Antibody Fv variants against a DCC family thiol-disulfide oxidoreductase

The target was a thiol-disulfide oxidoreductase DCC family protein from Maricaulis.

Target sequence: MTHANAVTAYYDDLCPICRHEMGAYVNKAPDLIRLHDCNGELPADIDRDAALASLHVRLPDGRVETGWSAFLAIWERMPEESRGLRWLARLTRPAPIRIVLNQIYLWLAPLRPRDRCRDGVCERPN

Starting Fv, numbered sequentially along each chain: VH: QVQLQESGPGLVKPSQTLSLTCSFSGFSFSTSNVAVGWIRQPSGKGLEWLAHIFSSNEKYYNPSLKSRLTISKDTSKNQVSLKITSVTAADTAVYFCAHISSTSGGMAYWGQGTLVTVSS VL: DIQMTQSTSSLSASVGDRVTITCRASQSIDGFLNWYQQKPGKAVKLLIYYASTLQSGVPSRFSGSGSGTDYTLTISSLQQEDFATYFCQQYLILPLTFGQGTKLEIK

Predicted starting complex, target first:
Amino acid sequence: MTHANAVTAYYDDLCPICRHEMGAYVNKAPDLIRLHDCNGELPADIDRDAALASLHVRLPDGRVETGWSAFLAIWERMPEESRGLRWLARLTRPAPIRIVLNQIYLWLAPLRPRDRCRDGVCERPN
Amino acid sequence: QVQLQESGPGLVKPSQTLSLTCSFSGFSFSTSNVAVGWIRQPSGKGLEWLAHIFSSNEKYYNPSLKSRLTISKDTSKNQVSLKITSVTAADTAVYFCAHISSTSGGMAYWGQGTLVTVSS
Amino acid sequence: DIQMTQSTSSLSASVGDRVTITCRASQSIDGFLNWYQQKPGKAVKLLIYYASTLQSGVPSRFSGSGSGTDYTLTISSLQQEDFATYFCQQYLILPLTFGQGTKLEIK
């Protein structure tokens, strides 16, 4: 059943950390979090290079949040057993804190390991 | 206070290259992930998307015109340029540039348009 | 390519009327649809994006609805400034494509 408050996360499926983290969010809130691999076809408003560099999340109204704000959208939708994530979202939403955390995220994001692709074939580590 | 303004030659002879420039303010490629695109409208007809360019320098062209189109940006001048080679009378139109939001996908802000006539 | 069709090219209405403009896509576009207003001599204005989300600064009398291939723009109580040409546009798949327009005229 599609929830009116559901979001779509555009994530890099070739990044094992990203794949595992997004999978965990879907497991916790399967009616509210949908995944879309940004290595495949993308809507015309999503820049692939930008989506590979930082998380993009489409809100129910069609707007796209990026970086730390994208994570806030996911964390706000977490269930009661993960209320720590909801509290983290509330505490880090104010602009001074969010901007700093977003910058830290952007500095660390290129350090993520990615699965290799050669000759059109992509290998995933276990 | 996003504003865009097109500038172009007004009149171009057949077989020449049409060059258009979009100057904008209220946003910058250096501070935001946006796209600027070109749309044209022949007199009394519908809108036709031509091309757009993202802050990342990724470029997209209408396949029906791709061999004749070149889009580029100058981030320091807040400008986007479009060139159309080998023009014919079919290229006579009002040419618009527009800001394409990376957050909503809409062309939220458009210039007023510039008429380009292709005539001998 | 996804073709966008607005079956009505011209529509006559009076101030205060409820007006509905329709748009059909040649294949499902999953709500990736925008509505624009064009008046002669003025910049094109985005009204609705993502099928139903009202752009900032647009009056609440404008609304959008639809899914799949069929979409509508509704003006709940037409005002004098609403006489214009209206275009739909899909953004699911490149090339970006527009409907041919519906001109809303004074009855």
């Amino acid at each position: 059943m599609t929830h009116a408050n559901a979001v779509t996360a555009y994530y890099d499926d070739l990044c094992p950390i990203c794949r595992h983290e997004m999978g965990a969010y879907v497991n916790k809130a399967p009616d509210l979090i949908r995944l879309h691999d940004c290595n495949g076809e993308l809507p015309a408003d999503i820049d692939r290079d930008a989506a590979l560099a930082s998380l993009h999340v489409r809100l129910p109204d069609g707007r796209v949040e990026t970086g730390w704000s994208a994570f806030l959208a996911i964390w706000e939708r977490m269930p009661e057993e993960s209320r720590g994530l909801r509290w983290l979202a509330r505490l880090t939403r104010p602009a001074p804190i969010r901007i700093v955390l977003n910058q830290i995220y952007l500095w660390l994001a290129p350090l993520r390991p990615r699965d290799r692709c050669r000759d059109g074939v992509c290998e995933r580590p276990n | 206070q996003v504003q865009l303004q097109e500038s172009g030659p007004g009149l171009v002879k057949p077989s020449q290259t049409l060059s258009l420039t979009c100057s904008f303010s209220g946003f910058s490629f250096s501070t935001s992930n946006v796209a600027v695109g070109w749309i044209r409208q022949p007199s009394g007809k519908g809108l036709e998307w031509l091309a757009h360019i993202f802050s990342s320098n990724e470029k997209y062209y209408n396949p029906s015109l791709k061999s004749r189109l070149t889009i580029s940006k100058d981030t320091s001048k807040n400008q986007v340029s479009l060139k159309i080679t080998s023009v014919t009378a079919a290229d006579t139109a009002v040419y618009f540039c527009a800001h394409i939001s990376s957050t909503s996908g809409g062309m939220a802000y458009w210039g007023q348009g510039t008429l380009v006539t292709v005539s001998s | 390519d996804i073709q966008m069709t607005q079956s009505t090219s011209s529509l006559s209405a009076s101030v205060g009327d409820r007006v509905t403009i329709t748009c059909r896509a040649s294949q499902s576009i999953d709500g990736f649809l925008n509505w624009y207003q064009q008046k002669p001599g003025k910049a094109v204005k985005l009204l609705i994006y993502y099928a139903s989300t009202l752009q900032s600064g647009v009056p609440s009398r404008f609304s959008g609805s639809g899914s799949g291939t069929d979409y509508t723009l509704t003006i709940s109580s037409l005002q004098q400034e609403d006489f214009a040409t209206y275009f739909c546009q899909q953004y699911l798949i490149l090339p970006l494509t527009f409907g041919q327009g519906t001109k809303l005229e004074i009855k």

All structures and outcomes here were predicted by a model rather than measured, and real binding may differ.

1. The first mutant combined S to N at VH position 56 with Y to R at VL position 91, and ranked far worse than the starting design. VH S56 had hydrogen-bonded to target D47, while VL Y91 had rested against target D45 and formed a backbone-to-backbone hydrogen bond with target A44. The mutant could not be placed reliably on the target, and the two effects could not be separated.

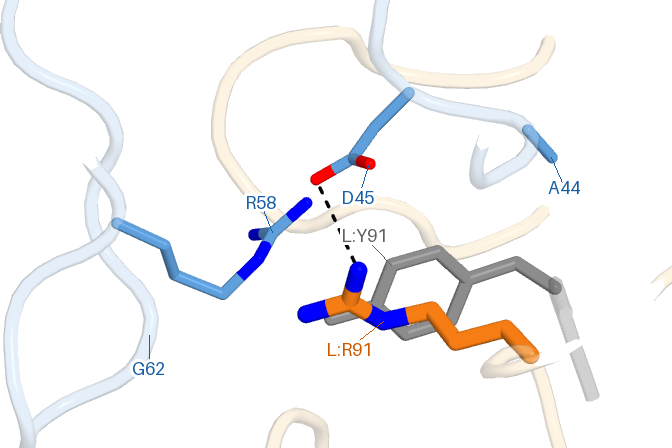
Y to R at VL position 91, with the old side chain in gray, the new one in orange, and target A44, D45, R58 and G62 in blue. Throughout, dashed lines are the polar contacts of just the one model drawn; the description keeps to bonds found in a majority of the models.

2. With S to I at VH position 102, predicted affinity was much lower. The serine had only grazed target D45 and V64, and the isoleucine mutant had no dependable binding orientation. This CDR-H3 site may need a small, polar side chain despite its limited contact.

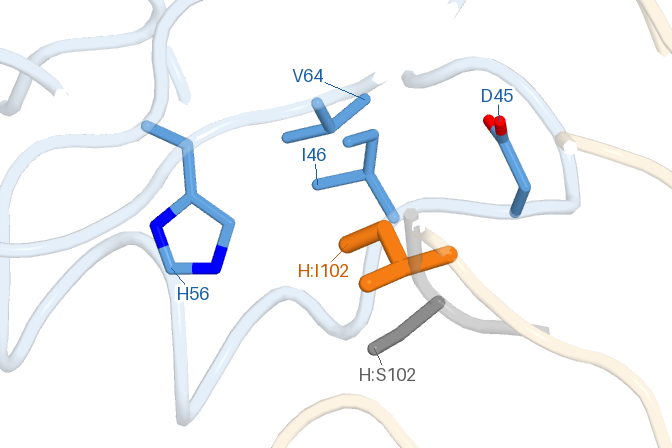
S to I at VH position 102, with target D45, I46, H56 and V64.

3. Changing G to Y at VH position 105 sent computed binding sharply down. The glycine had made marginal contact with target D45, and no reliable complex emerged with tyrosine. A large ring may have crowded the interface or distorted a loop that relied on glycine's flexibility.

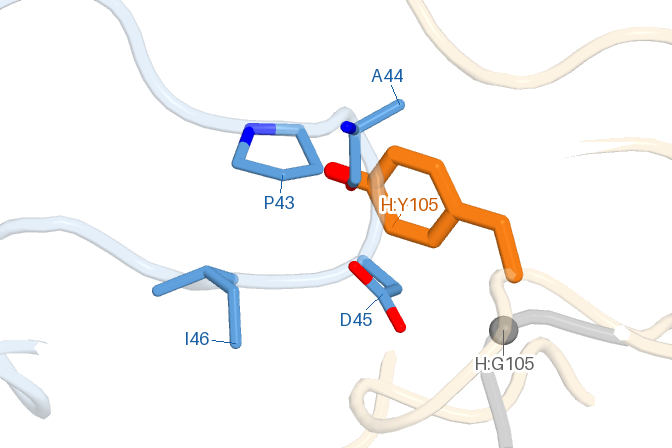
G to Y at VH position 105, overlaid on the earlier design's pose, with target P43, A44, D45 and I46.

4. F to K at VH position 54, together with S to K at VH position 102, made the modelled interaction much weaker. VH F54 had lain against target D47, and VH S102 had brushed target D45 and V64. Lysines might seem suited to these acidic neighbours, but the mutant's placement was uncertain, so no salt bridge could be assigned.

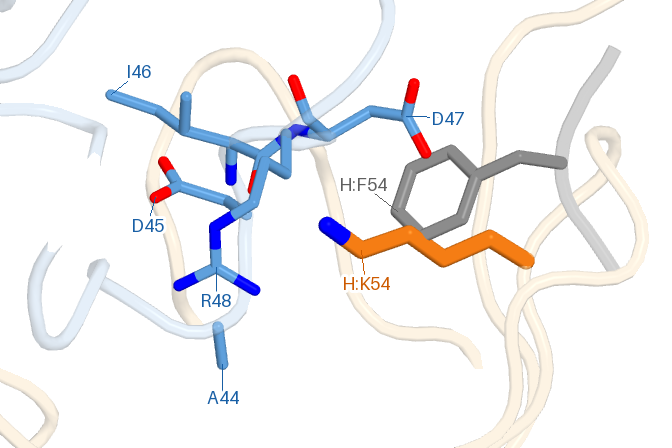
F to K at VH position 54, with target residues A44 through R48.

5. A mutant carrying F to S at VL position 32 ranked far worse. The phenylalanine had packed against target P43 and R58, whereas the serine mutant had no well-defined fit. Serine was probably too small to replace the ring's broad nonpolar surface.

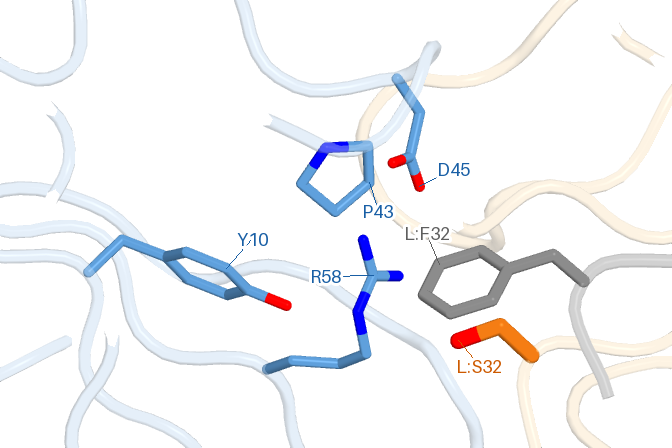
F to S at VL position 32, with target Y10, P43, D45 and R58.

6. S to N at VH position 104 was paired with G to K at VL position 31, and predicted affinity was higher. VH N104 kept the serine's faint contact with target G62 but lost the one with D45. VL K31 just reached target P60, where glycine had made no steady contact. These light contacts did not explain the gain. Both changes were carried forward in what became the current lead.

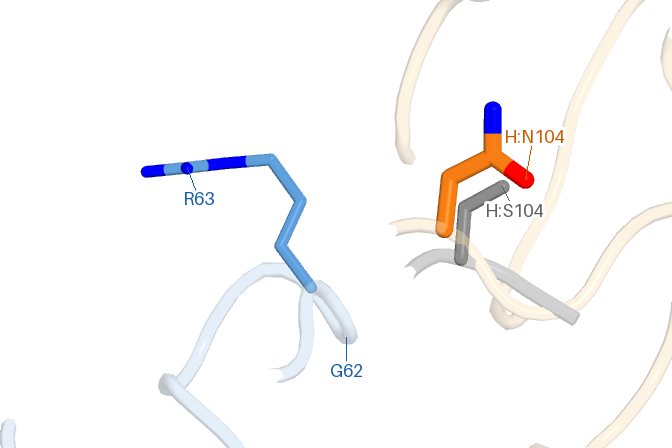
S to N at VH position 104, with target G62 and R63.

7. After F to Y at VH position 54 and S to T at VH position 102, computed binding fell far below that of the current lead. VH Y54 stayed against target D47 and added a hydrogen bond to the target A44 backbone, while VH T102 grazed target D45 and V64 as serine had. The contacts did not account for the loss, and the extra hydrogen bond did not prevent it.

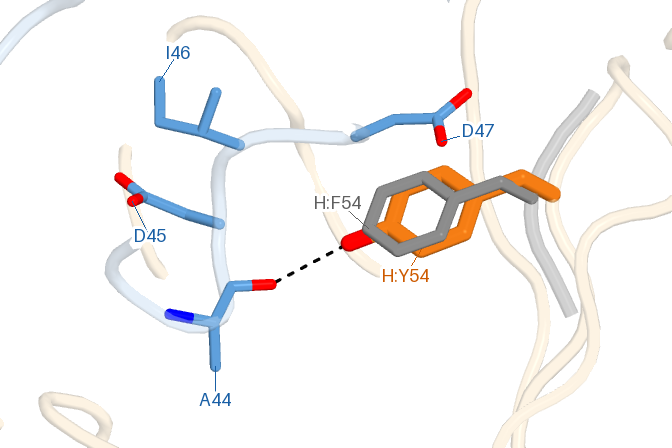
F to Y at VH position 54, with target A44, D45, I46 and D47.

8. Combining S to R at VH position 102 with F to L at VL position 32 greatly weakened the modelled interaction. No trustworthy complex was obtained. Arginine may have been too bulky beside target D45 and V64, or leucine a poor substitute for the flat ring against target P43 and R58.

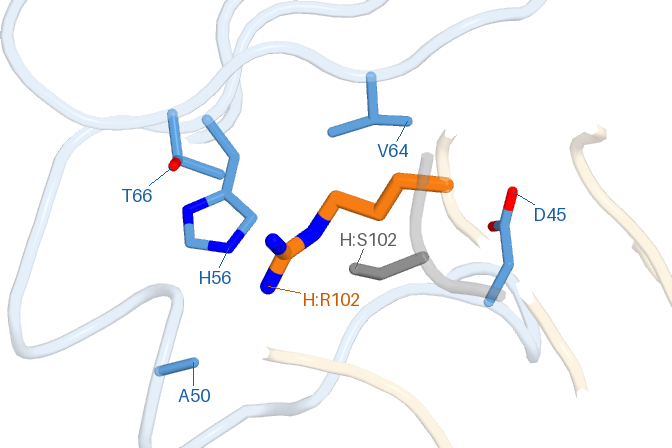
S to R at VH position 102, with target D45, A50, H56, V64 and T66.

9. S to N at VH position 56 plus F to S at VL position 32 ranked far worse. In the current lead, VH S56 hydrogen-bonded to target D47 and lay against D49, and VL F32 met target P43 and R58. The new contacts could not be established, but the VL change, already damaging alone in mutant 5, may have been enough to cause the drop.

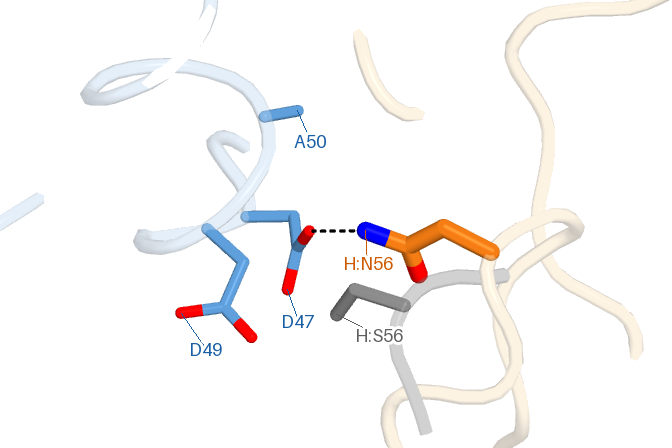
S to N at VH position 56, with target D47, D49 and A50.

10. On its own, F to V at VH position 54 gave a much lower predicted affinity. Without the ring that had rested on target D47, the Fv had no reliable placement. The short, branched valine probably could not reach or cover the same surface.

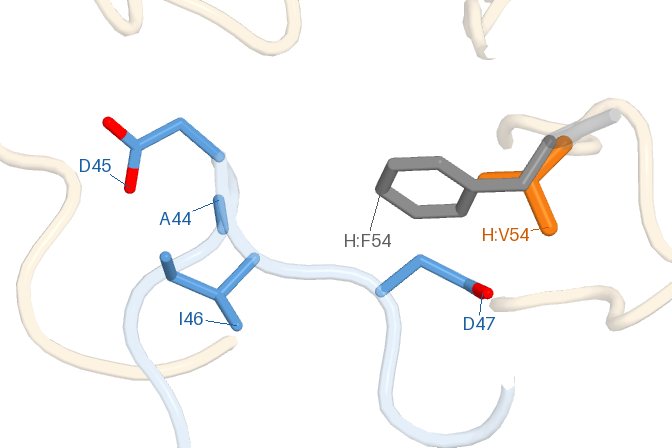
F to V at VH position 54, with target A44, D45, I46 and D47.

11. When F to N at VH position 54 accompanied T to K at VL position 53, computed binding went down steeply. The changes removed both the ring against target D47 and a threonine that had touched target D61 and hydrogen-bonded to its backbone. Either loss could have mattered, and the new arrangement was too uncertain to interpret.

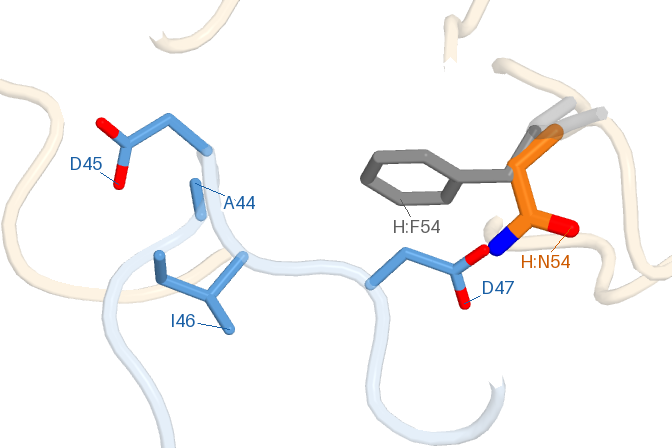
F to N at VH position 54, overlaid on the earlier design's pose, with target residues A44 through D47.

12. With E to D at VH position 58 and T to E at VH position 103, the modelled interaction got stronger. VH D58 remained near the like charges of target D47 and D49 but no longer pressed against D49, so the shorter side chain may have eased repulsion. VH E103 lost the threonine's backbone-to-backbone hydrogen bond with target V64 and only brushed R63 and V64, although the arginine's positive charge may have suited it. Neither change could be credited alone, and both entered the current lead.

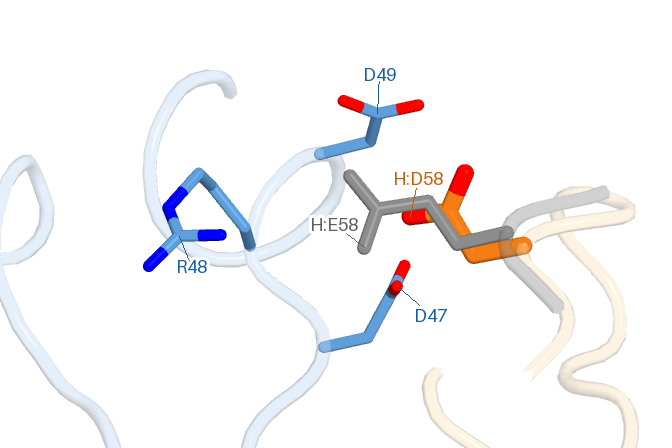
E to D at VH position 58, with target D47, R48 and D49.

13. The mutant with E to V at VH position 103 and Y to W at VL position 49 ranked worse. VH V103 retained only a light touch on target R63. VL W49 kept the tyrosine's packing against target R63 and extended it to G62, and VH I100 gained contact with target D45. The added packing did not explain the decline, which may have reflected the loss of a negative charge near target R63.

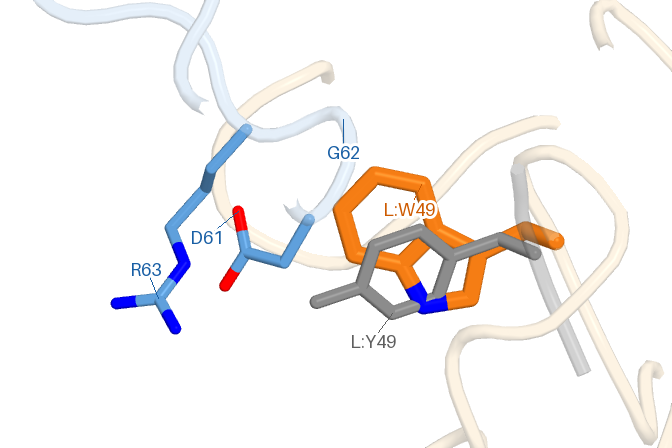
Y to W at VL position 49, with target D61, G62 and R63.

14. Following L to Y at VL position 94, computed binding went up. The leucine in the current lead had scarcely reached target A44, whereas tyrosine packed against it. The longer aromatic side chain probably filled space beside the small alanine, and it was kept in the current lead.

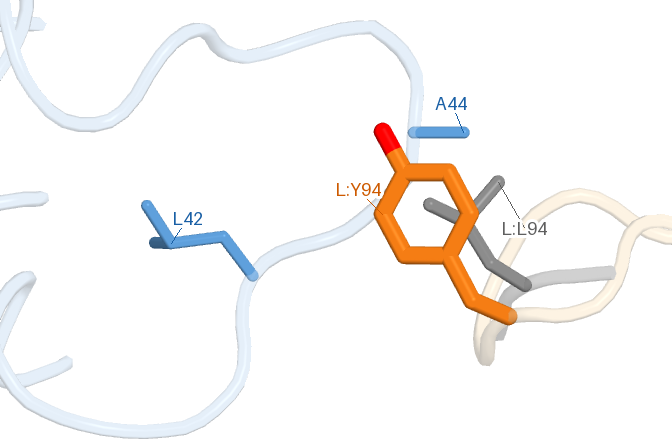
L to Y at VL position 94, with target L42 and A44.

15. S to N at VH position 56 and D to E at VH position 58 left predicted affinity far lower. VH N56 kept the hydrogen bond to target D47 but lost the serine's contact with D49. VH E58 lay against both aspartates and hydrogen-bonded to the D49 backbone. Elsewhere, VL Y94 gained a hydrogen bond to the target A44 backbone, and VH F54 lost contact with target I46. Crowding of like charges and lost packing may have outweighed the new bonds.

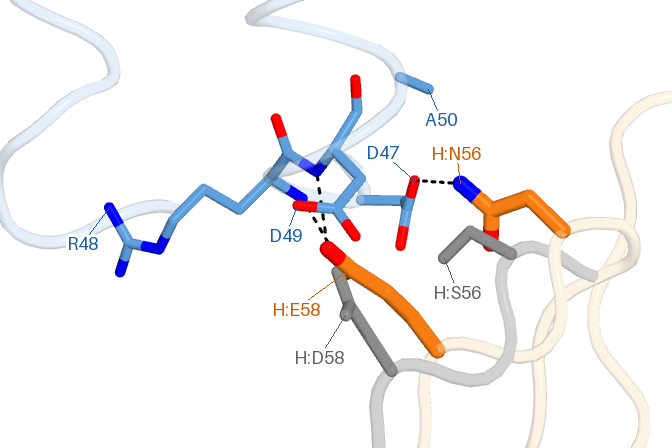
D to E at VH position 58 and S to N at VH position 56, with target D47, R48, D49 and A50.

16. Pairing N to H at VH position 33 with F to N at VH position 54 produced a much weaker modelled interaction. VH N33 had hydrogen-bonded to target H56, and VH F54 had covered target I46 and D47. The mutant's orientation was unresolved. Loss of the ring was a plausible cause, given mutant 10, but the histidine's effect was not isolated.

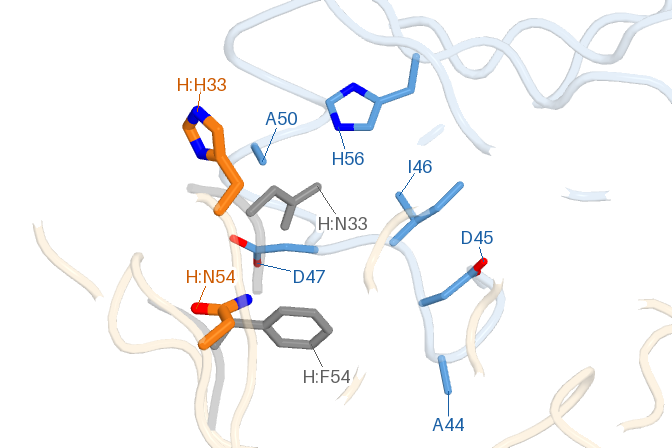
N to H at VH position 33 and F to N at VH position 54, overlaid on the earlier design's pose, with target residues including I46, D47 and H56.

Mutant 14 was the best design overall and ranked far better than the start, with a confidently predicted interface. It differed from the start in carrying VH D58, E103 and N104, and VL K31 and Y94.

Final Fv: VH: QVQLQESGPGLVKPSQTLSLTCSFSGFSFSTSNVAVGWIRQPSGKGLEWLAHIFSSNDKYYNPSLKSRLTISKDTSKNQVSLKITSVTAADTAVYFCAHISSENGGMAYWGQGTLVTVSS VL: DIQMTQSTSSLSASVGDRVTITCRASQSIDKFLNWYQQKPGKAVKLLIYYASTLQSGVPSRFSGSGSGTDYTLTISSLQQEDFATYFCQQYLIYPLTFGQGTKLEIK

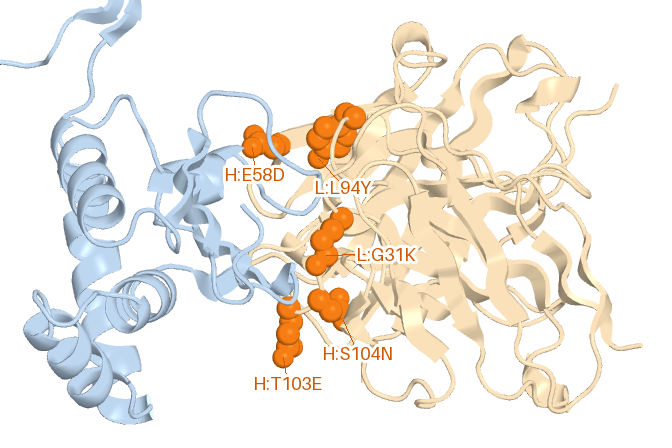
The final complex, with the target in pale blue, the Fv in pale orange and side chains that differ from the start as orange spheres.

For this target, the predictions favored aromatic packing against two stretches, P43 to D49 and R58 to V64. VH F54 covered target I46 and D47, VL F32 bridged target P43 and R58, and VL Y94 met target A44, each choice supported by a single-change mutant. VL Y49, Y50, Y91 and L96 and VH I100 supplied further packing. Small polar side chains at VH N33, VH S56 and VL T53 provided hydrogen bonds to target H56, D47 and the D61 backbone, respectively.

The predictions also favored keeping VH S102 and G105 small. On the less direct evidence of paired changes, they preferred aspartate to glutamate at VH position 58, beside the target's acidic patch, and glutamate at VH position 103, near target R63. They argued against bulk at VH positions 102 and 105, against replacing VH F54 or VL F32, and, less certainly, against asparagine at VH position 56.